The target is the universal stress protein MSMEG_3950/MSMEI_3859-like isoform X1 from Clytia hemisphaerica.

Target sequence: MVATEKLNLFCVDGSDICAKAFEWYCSNLHRDGDTIGLVHVYQTPVVPVPLGAGDNMIYDAGLYDQLLQDAFKTSQHILAKYKSKCTDLNIKHEEFFQHMNDSVGHTICSIAHEKDAKNIIMGQRGLGVVRRTLLGSTSDYVVHHSHLPTIIIPHKE

Starting nanobody, numbered sequentially rather than by an antibody scheme: QVQLQESGGGLVQAGGSLRLSCAASGSIFSRLSFDWDRQAPGKQRELVATIDTGGSTNYADSVKGRFTISRDNAKNTVYLQMNSLKPEDTAVYYCNALKLLRPGLYTAYWGQGTQVTVSS

Computed backbone of the complex, before any changes:
Amino acid sequence: MVATEKLNLFCVDGSDICAKAFEWYCSNLHRDGDTIGLVHVYQTPVVPVPLGAGDNMIYDAGLYDQLLQDAFKTSQHILAKYKSKCTDLNIKHEEFFQHMNDSVGHTICSIAHEKDAKNIIMGQRGLGVVRRTLLGSTSDYVVHHSHLPTIIIPHKE
Amino acid sequence: QVQLQESGGGLVQAGGSLRLSCAASGSIFSRLSFDWDRQAPGKQRELVATIDTGGSTNYADSVKGRFTISRDNAKNTVYLQMNSLKPEDTAVYYCNALKLLRPGLYTAYWGQGTQVTVSS
């Protein structure tokens, strides 16, 4: 049987806005039989070299690996929370996480096409603050570049 | 798909030893990398040890020299041998598996956890 079931990517970022958008999606838009693909794109913090930058450059490969490992584990923990919600709701789900490549939005679009997702769902804004625009930078990018149906769930205060 | 079940936790005296097991169900055990995390009451979950598909391991500083992670591909099981246990090792220990879908892209599987309590 060729399934009419769709893979819908839901993009998560650990914010309360994202969590509210997810609850709304699950309650109002999710169709029985579809699969939620939970996607988190992680990045290490970019920190200035704390010392020795001008005279004696000492790279601690262990420090960089630790920062990357911390970001990687944080991504897993964020996804585990959403996985738990899907399990409680008896919703089919898969989890994907990847280190940012180029940008968060570009990475989301790349995963969506690779996995043959039918829809991309995301909150209006993420962790960043955008004063006068309707969309955060990631959602704005995805709307313009994914070439897939994209559902933006606005937040209510 | 992959289901993980931890066992081997319990109550042990300081200085003692425990061996945790993580049994994985599923056909691709040898393609997974694994880690053990732990979470003490009121604390953040922390990484304890990792083992990749080739058997290369890594450990948190707090457990180096005392804990050993290993894998048995024939039994589809990952182990954490914990020696010289201290009260600060008291935590719920979680087994996690990672599957590389392609370079840079991962999915993960999580166990339910097993309690380890080290009495002083």

All structures and effects described here are model predictions, and none has been measured in an experiment.

The first variant combines L98G, L105S and Y106F in the binder's CDR3. Leu98 rests against target Phe72, Gln76 and Phe97, and Leu105 against target Gln98 and Ile111. Tyr106 touches both phenylalanines and forms a backbone hydrogen bond with Phe97. The combination is predicted to impair binding, and no reliable pose emerges. Shrinking two leucines probably sacrifices nonpolar contact, though no single mutation can be blamed.

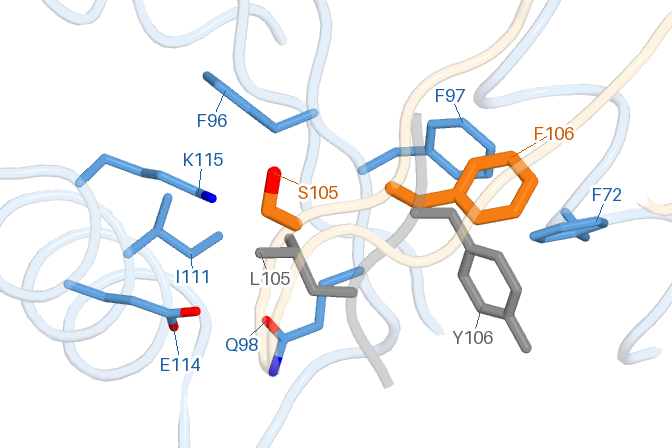
Y106F and L105S laid onto the baseline pose near target Phe72, Phe97 and Ile111, with old side chains gray, new ones orange and target residues blue. Each close-up shows one of several predicted models, with close polar atoms joined by dashes; the discussion ignores those that don't recur across predictions.

G104P, L105Y and Y106L alter three consecutive CDR3 residues, including Gly104, which only grazes target Phe97, Gln98 and His99. Predicted binding is reduced. The model cannot place this binder with confidence, perhaps because proline constrains the loop or because leucine fills less space than Tyr106.

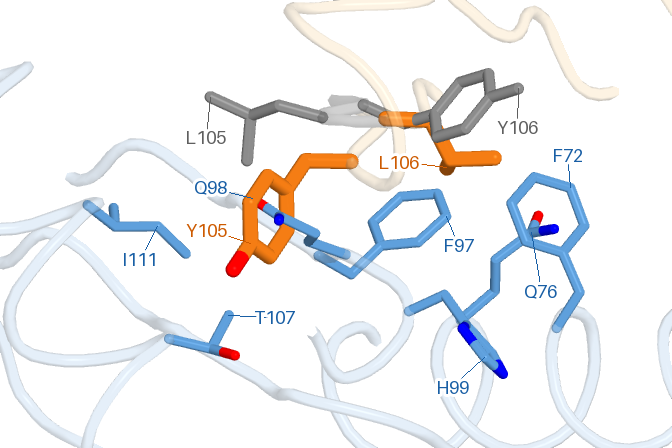
Y106L and L105Y overlaid on the baseline pose, with target Phe72, Phe97, Gln98 and Ile111.

Next, L105N and Y106I accompany D35G in CDR1, where Asp35 forms a salt bridge with target Lys73. This variant is a poorer predicted binder, with an uncertain pose. It removes a charge partner, an aromatic ring and a nonpolar side chain at once, and any of these could matter.

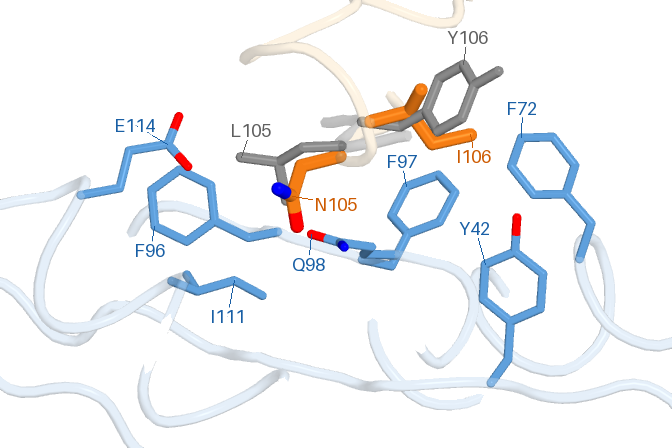
Y106I and L105N placed on the baseline pose, near target Phe72, Phe97 and Ile111.

G104W puts the largest side chain on the binder's lightly contacting glycine. It is predicted to weaken binding. There is no dependable pose to explain why, but a rigid indole may be hard to accommodate here.

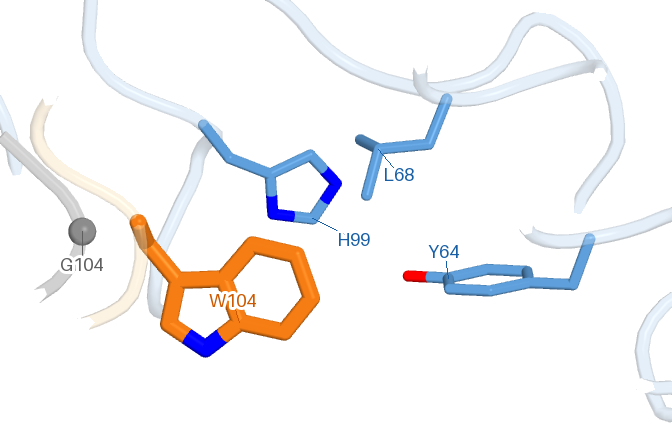
G104W with target Tyr64, Leu68 and His99.

L101E introduces a negative charge in CDR3, where Leu101 lies against target Phe96. Predicted binding is reduced, and the binder's placement is unclear. In this baseline, glutamate may not make up for the lost hydrophobic contact.

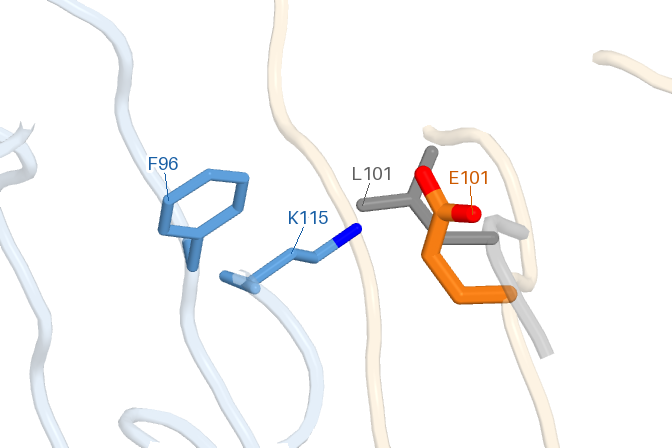
L101E beside target Phe96 and Lys115.

L105R replaces the binder leucine that touches target Gln98 and Ile111. The mutation is predicted to impair binding. No trustworthy pose results, but a long, charged side chain plausibly suits the nonpolar surface of Ile111 less well than leucine.

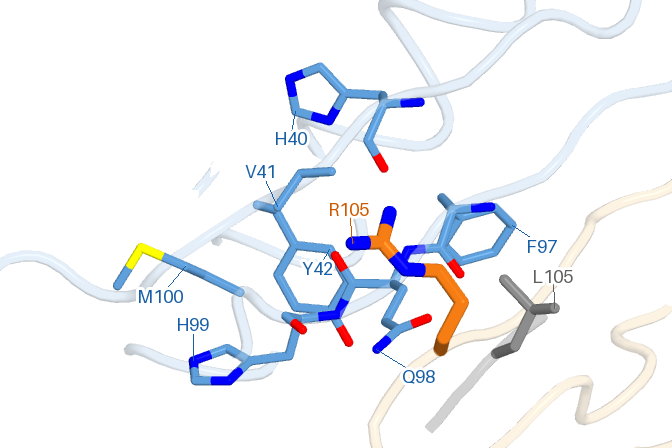
L105R superimposed on the baseline pose, with target Tyr42, Phe97, Gln98 and His99.

L98I, R102K and Y106W are all conservative CDR3 mutations. Leu98 and Tyr106 share target Phe72 and Phe97, while Arg102 hydrogen-bonds to target Gln98 and lies against target Glu114 in a salt bridge. Together they are predicted to weaken binding, leaving no convincing pose. Lysine keeps the charge but has fewer hydrogen-bond donors, and tryptophan needs more room than tyrosine.

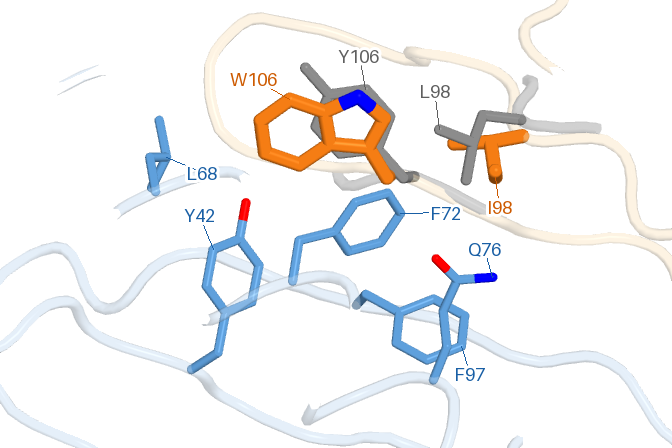
Y106W and L98I near target Phe72, Gln76 and Phe97.

L98I is then tried alone, reshaping the side chain that meets target Phe72, Gln76 and Phe97. Predicted binding is greatly improved, and this variant becomes the baseline. Ile98 stays against Phe72 and Gln76, and the binder's framework Leu47 now reaches target Lys73. These modest changes do not fully explain the gain, although branching closer to the backbone may steady the base of CDR3. The previous variant's loss therefore probably comes from R102K, Y106W or both.

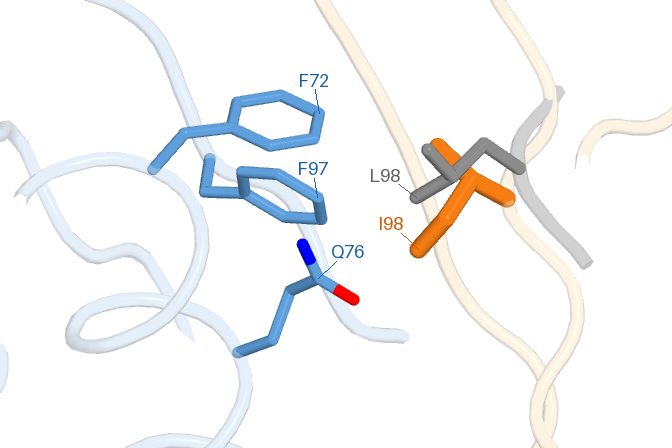
L98I with target Phe72, Gln76 and Phe97.

On this baseline, L101E is paired with T107R, also in CDR3. The binder's Leu101 touches target Phe96, and its Thr107 hydrogen-bonds to the backbone of target Glu95. The pair is predicted to strengthen binding, and both are carried forward. Glu101 forms a salt bridge with target Lys115, while Arg107 forms one with target Glu94 and lies against Phe96. Binder Leu105 also reaches Phe96, and new backbone hydrogen bonds join binder Gly104 to target His99 and binder Ala108 to target Glu95. Arginine may cover the ring that Leu101 vacates, freeing glutamate to pair with the lysine. However, the earlier L101E variant also lacked Ile98, so T107R cannot take sole credit.

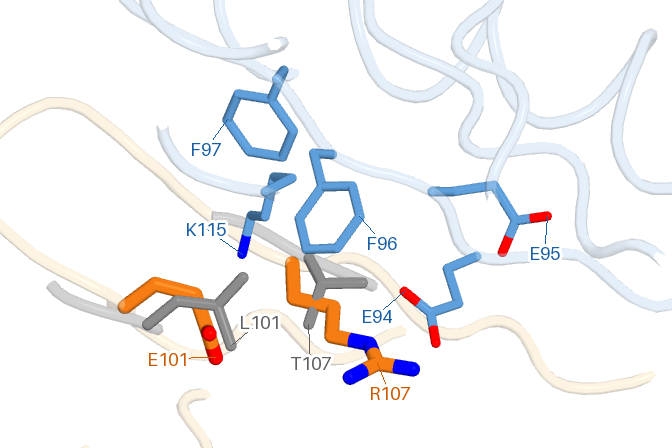
T107R and L101E with target Glu94, Phe96 and Lys115.

R102H, L105I and Y106F change the binder residues that engage target Gln98 and Glu114, Phe96 and Gln98, and Phe72 and Phe97, respectively. The result is a much poorer predicted binder that the model cannot position reliably. Short and mostly uncharged, histidine is unlikely to preserve the salt bridge, though the other mutations may contribute.

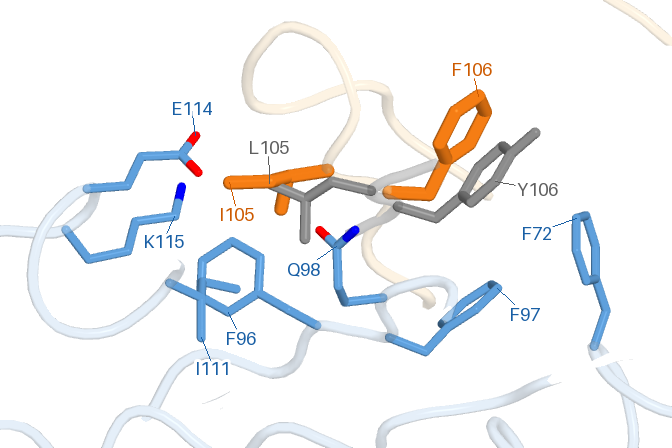
Y106F and L105I laid onto the baseline pose, near target Phe72, Phe96, Phe97 and Gln98.

P103G changes a CDR3 proline that has no consistent contact with the target. It is predicted to impair binding severely. The backbone of Gly103 gains a hydrogen bond to target Gln98, but binder Arg102 loses its bond to that residue, and binder Gly104 loses its bond to target His99. Proline's rigidity probably holds these neighbors in position.

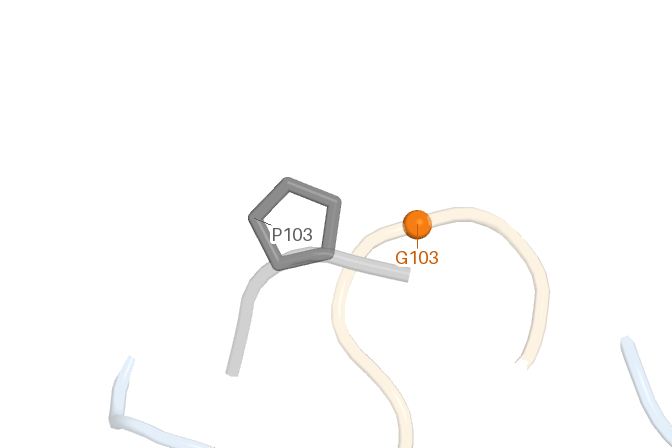
P103G, with the baseline binder laid onto the new pose and no target residue close enough to draw.

G104L adds a side chain to the binder glycine whose backbone now pairs with target His99. Predicted binding is sharply reduced. Leu104 keeps that bond and touches His99, while binder Leu105 loses contact with target Phe96. The contacts leave the size of the drop unexplained, though a purely hydrophobic group may be ill suited to this spot.

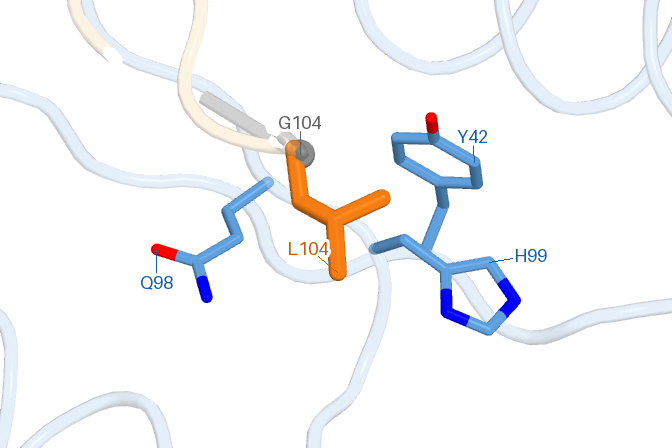
G104L next to target Tyr42, Gln98 and His99.

T57I in CDR2 is combined with P103G, and neither original residue touches the target consistently. This variant is predicted to weaken binding greatly and has no reliable pose. P103G alone already carries a large cost, so the effect of T57I remains unknown.

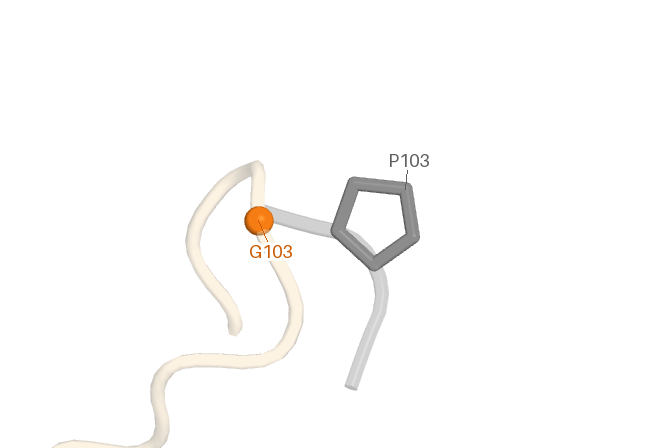
P103G overlaid on the baseline pose, with no target residue near enough to show.

R102Y and R107W substitute aromatic rings for the binder arginines that pair with target Glu114 and Glu94. Predicted binding is much reduced. The pose is uncertain, but neither replacement can form a salt bridge, which is the likely reason.

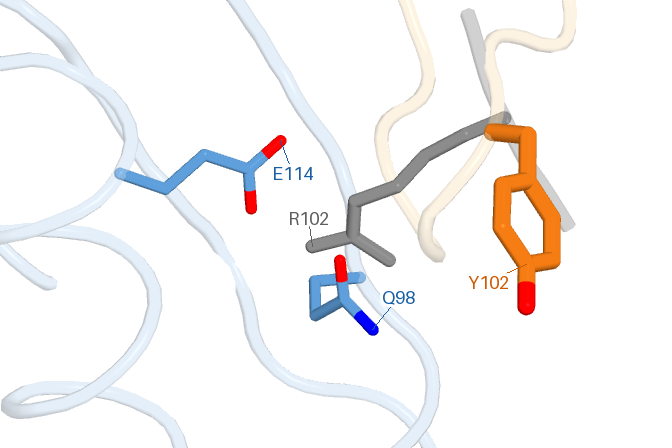
R102Y placed on the baseline pose, beside target Gln98 and Glu114.

L100E, G104R and A108L span CDR3. Binder Leu100 has no lasting target contact, Gly104 pairs with the backbone of target His99, and Ala108 pairs with that of target Glu95 while touching target Phe97. The variant is a better predicted binder, and all three mutations enter the baseline.

Glu100 still makes no steady contact. Arg104 keeps the backbone bond, lies against His99 and hydrogen-bonds to the backbone of target Met100, which leucine's side chain cannot do. Leu108 also keeps its backbone bond and spreads across target Gln76, Leu79, Glu95 and Phe97, apparently filling space that alanine leaves open. The binder's framework Trp110 gains a hydrogen bond to Glu95 but leaves Gln76, and binder Ile98 and Leu105 are out of contact with target Phe97 and Phe96, respectively. Arg104 and Leu108 are plausible contributors, but neither is tested alone.

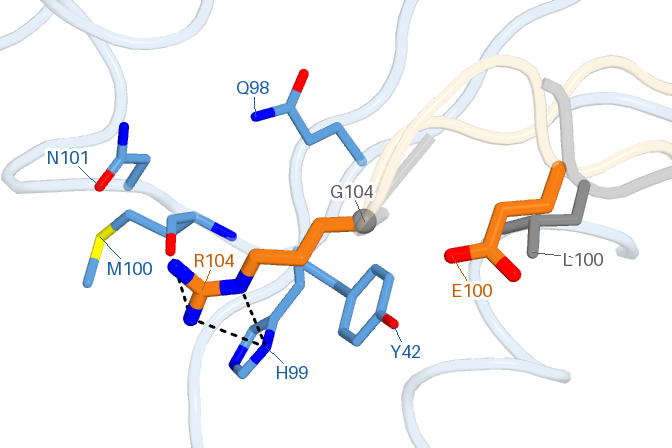
G104R and L100E with target His99, Met100 and Asn101.

T57I and P103G are applied to this new baseline, again replacing two binder residues without regular target contacts. The pair is predicted to impair binding greatly, and the model settles on no clear pose. The loop seems to depend on its proline in this setting too.

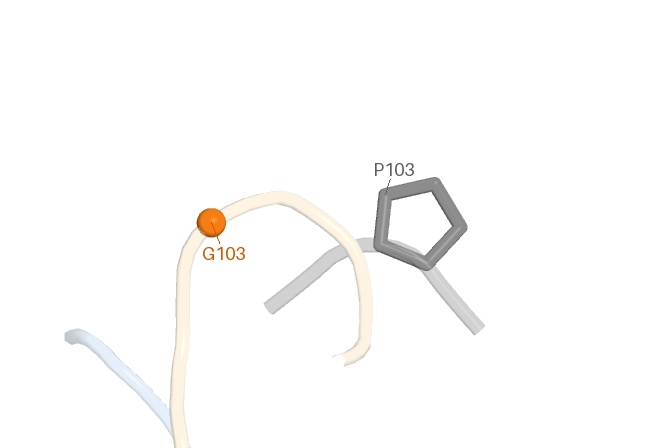
P103G superimposed on the baseline pose, with no target residue within drawing range.

The best design overall carries L98I, L100E, L101E, G104R, T107R and A108L. It has a confidently modelled interface and is a far better predicted binder than the starting nanobody.

Final sequence: QVQLQESGGGLVQAGGSLRLSCAASGSIFSRLSFDWDRQAPGKQRELVATIDTGGSTNYADSVKGRFTISRDNAKNTVYLQMNSLKPEDTAVYYCNAIKEERPRLYRLYWGQGTQVTVSS

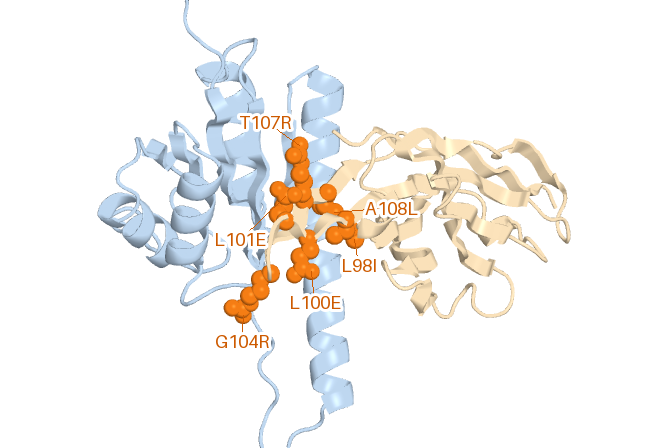
The whole final complex, with the target pale blue, the binder pale orange and the mutated side chains as orange spheres.

For this target, the predictions favor a CDR3 that runs along the strand from Glu94 to His99, making backbone hydrogen bonds from binder positions 104, 106 and 108. The target surface formed by Phe72, Gln76, Leu79 and Phe97 suits nonpolar and aromatic side chains: Ile98, Tyr106 and Leu108, with Trp110 alongside. Binder Leu105 covers target Ile111. Of the retained mutations, only L98I shows its predicted benefit in isolation.

Around this core, the predictions favor complementary charges. Binder Asp35 and Asp37 face target Lys73, Arg102 faces Glu114, and Arg107 faces Glu94. Binder Glu101 pairs with target Lys115, but is favored only in designs that also have Ile98 and Arg107. At binder position 104, glycine or a hydrogen-bonding arginine appears preferable to leucine or tryptophan.

The predictions argue against replacing binder Pro103 with glycine, even though the proline makes no steady contact, and against putting arginine at position 105. Every variant that alters Arg102, Leu105 or Tyr106 is a poorer predicted binder, so these residues are best kept, with the caveat that Arg102 and Tyr106 are only ever changed alongside others.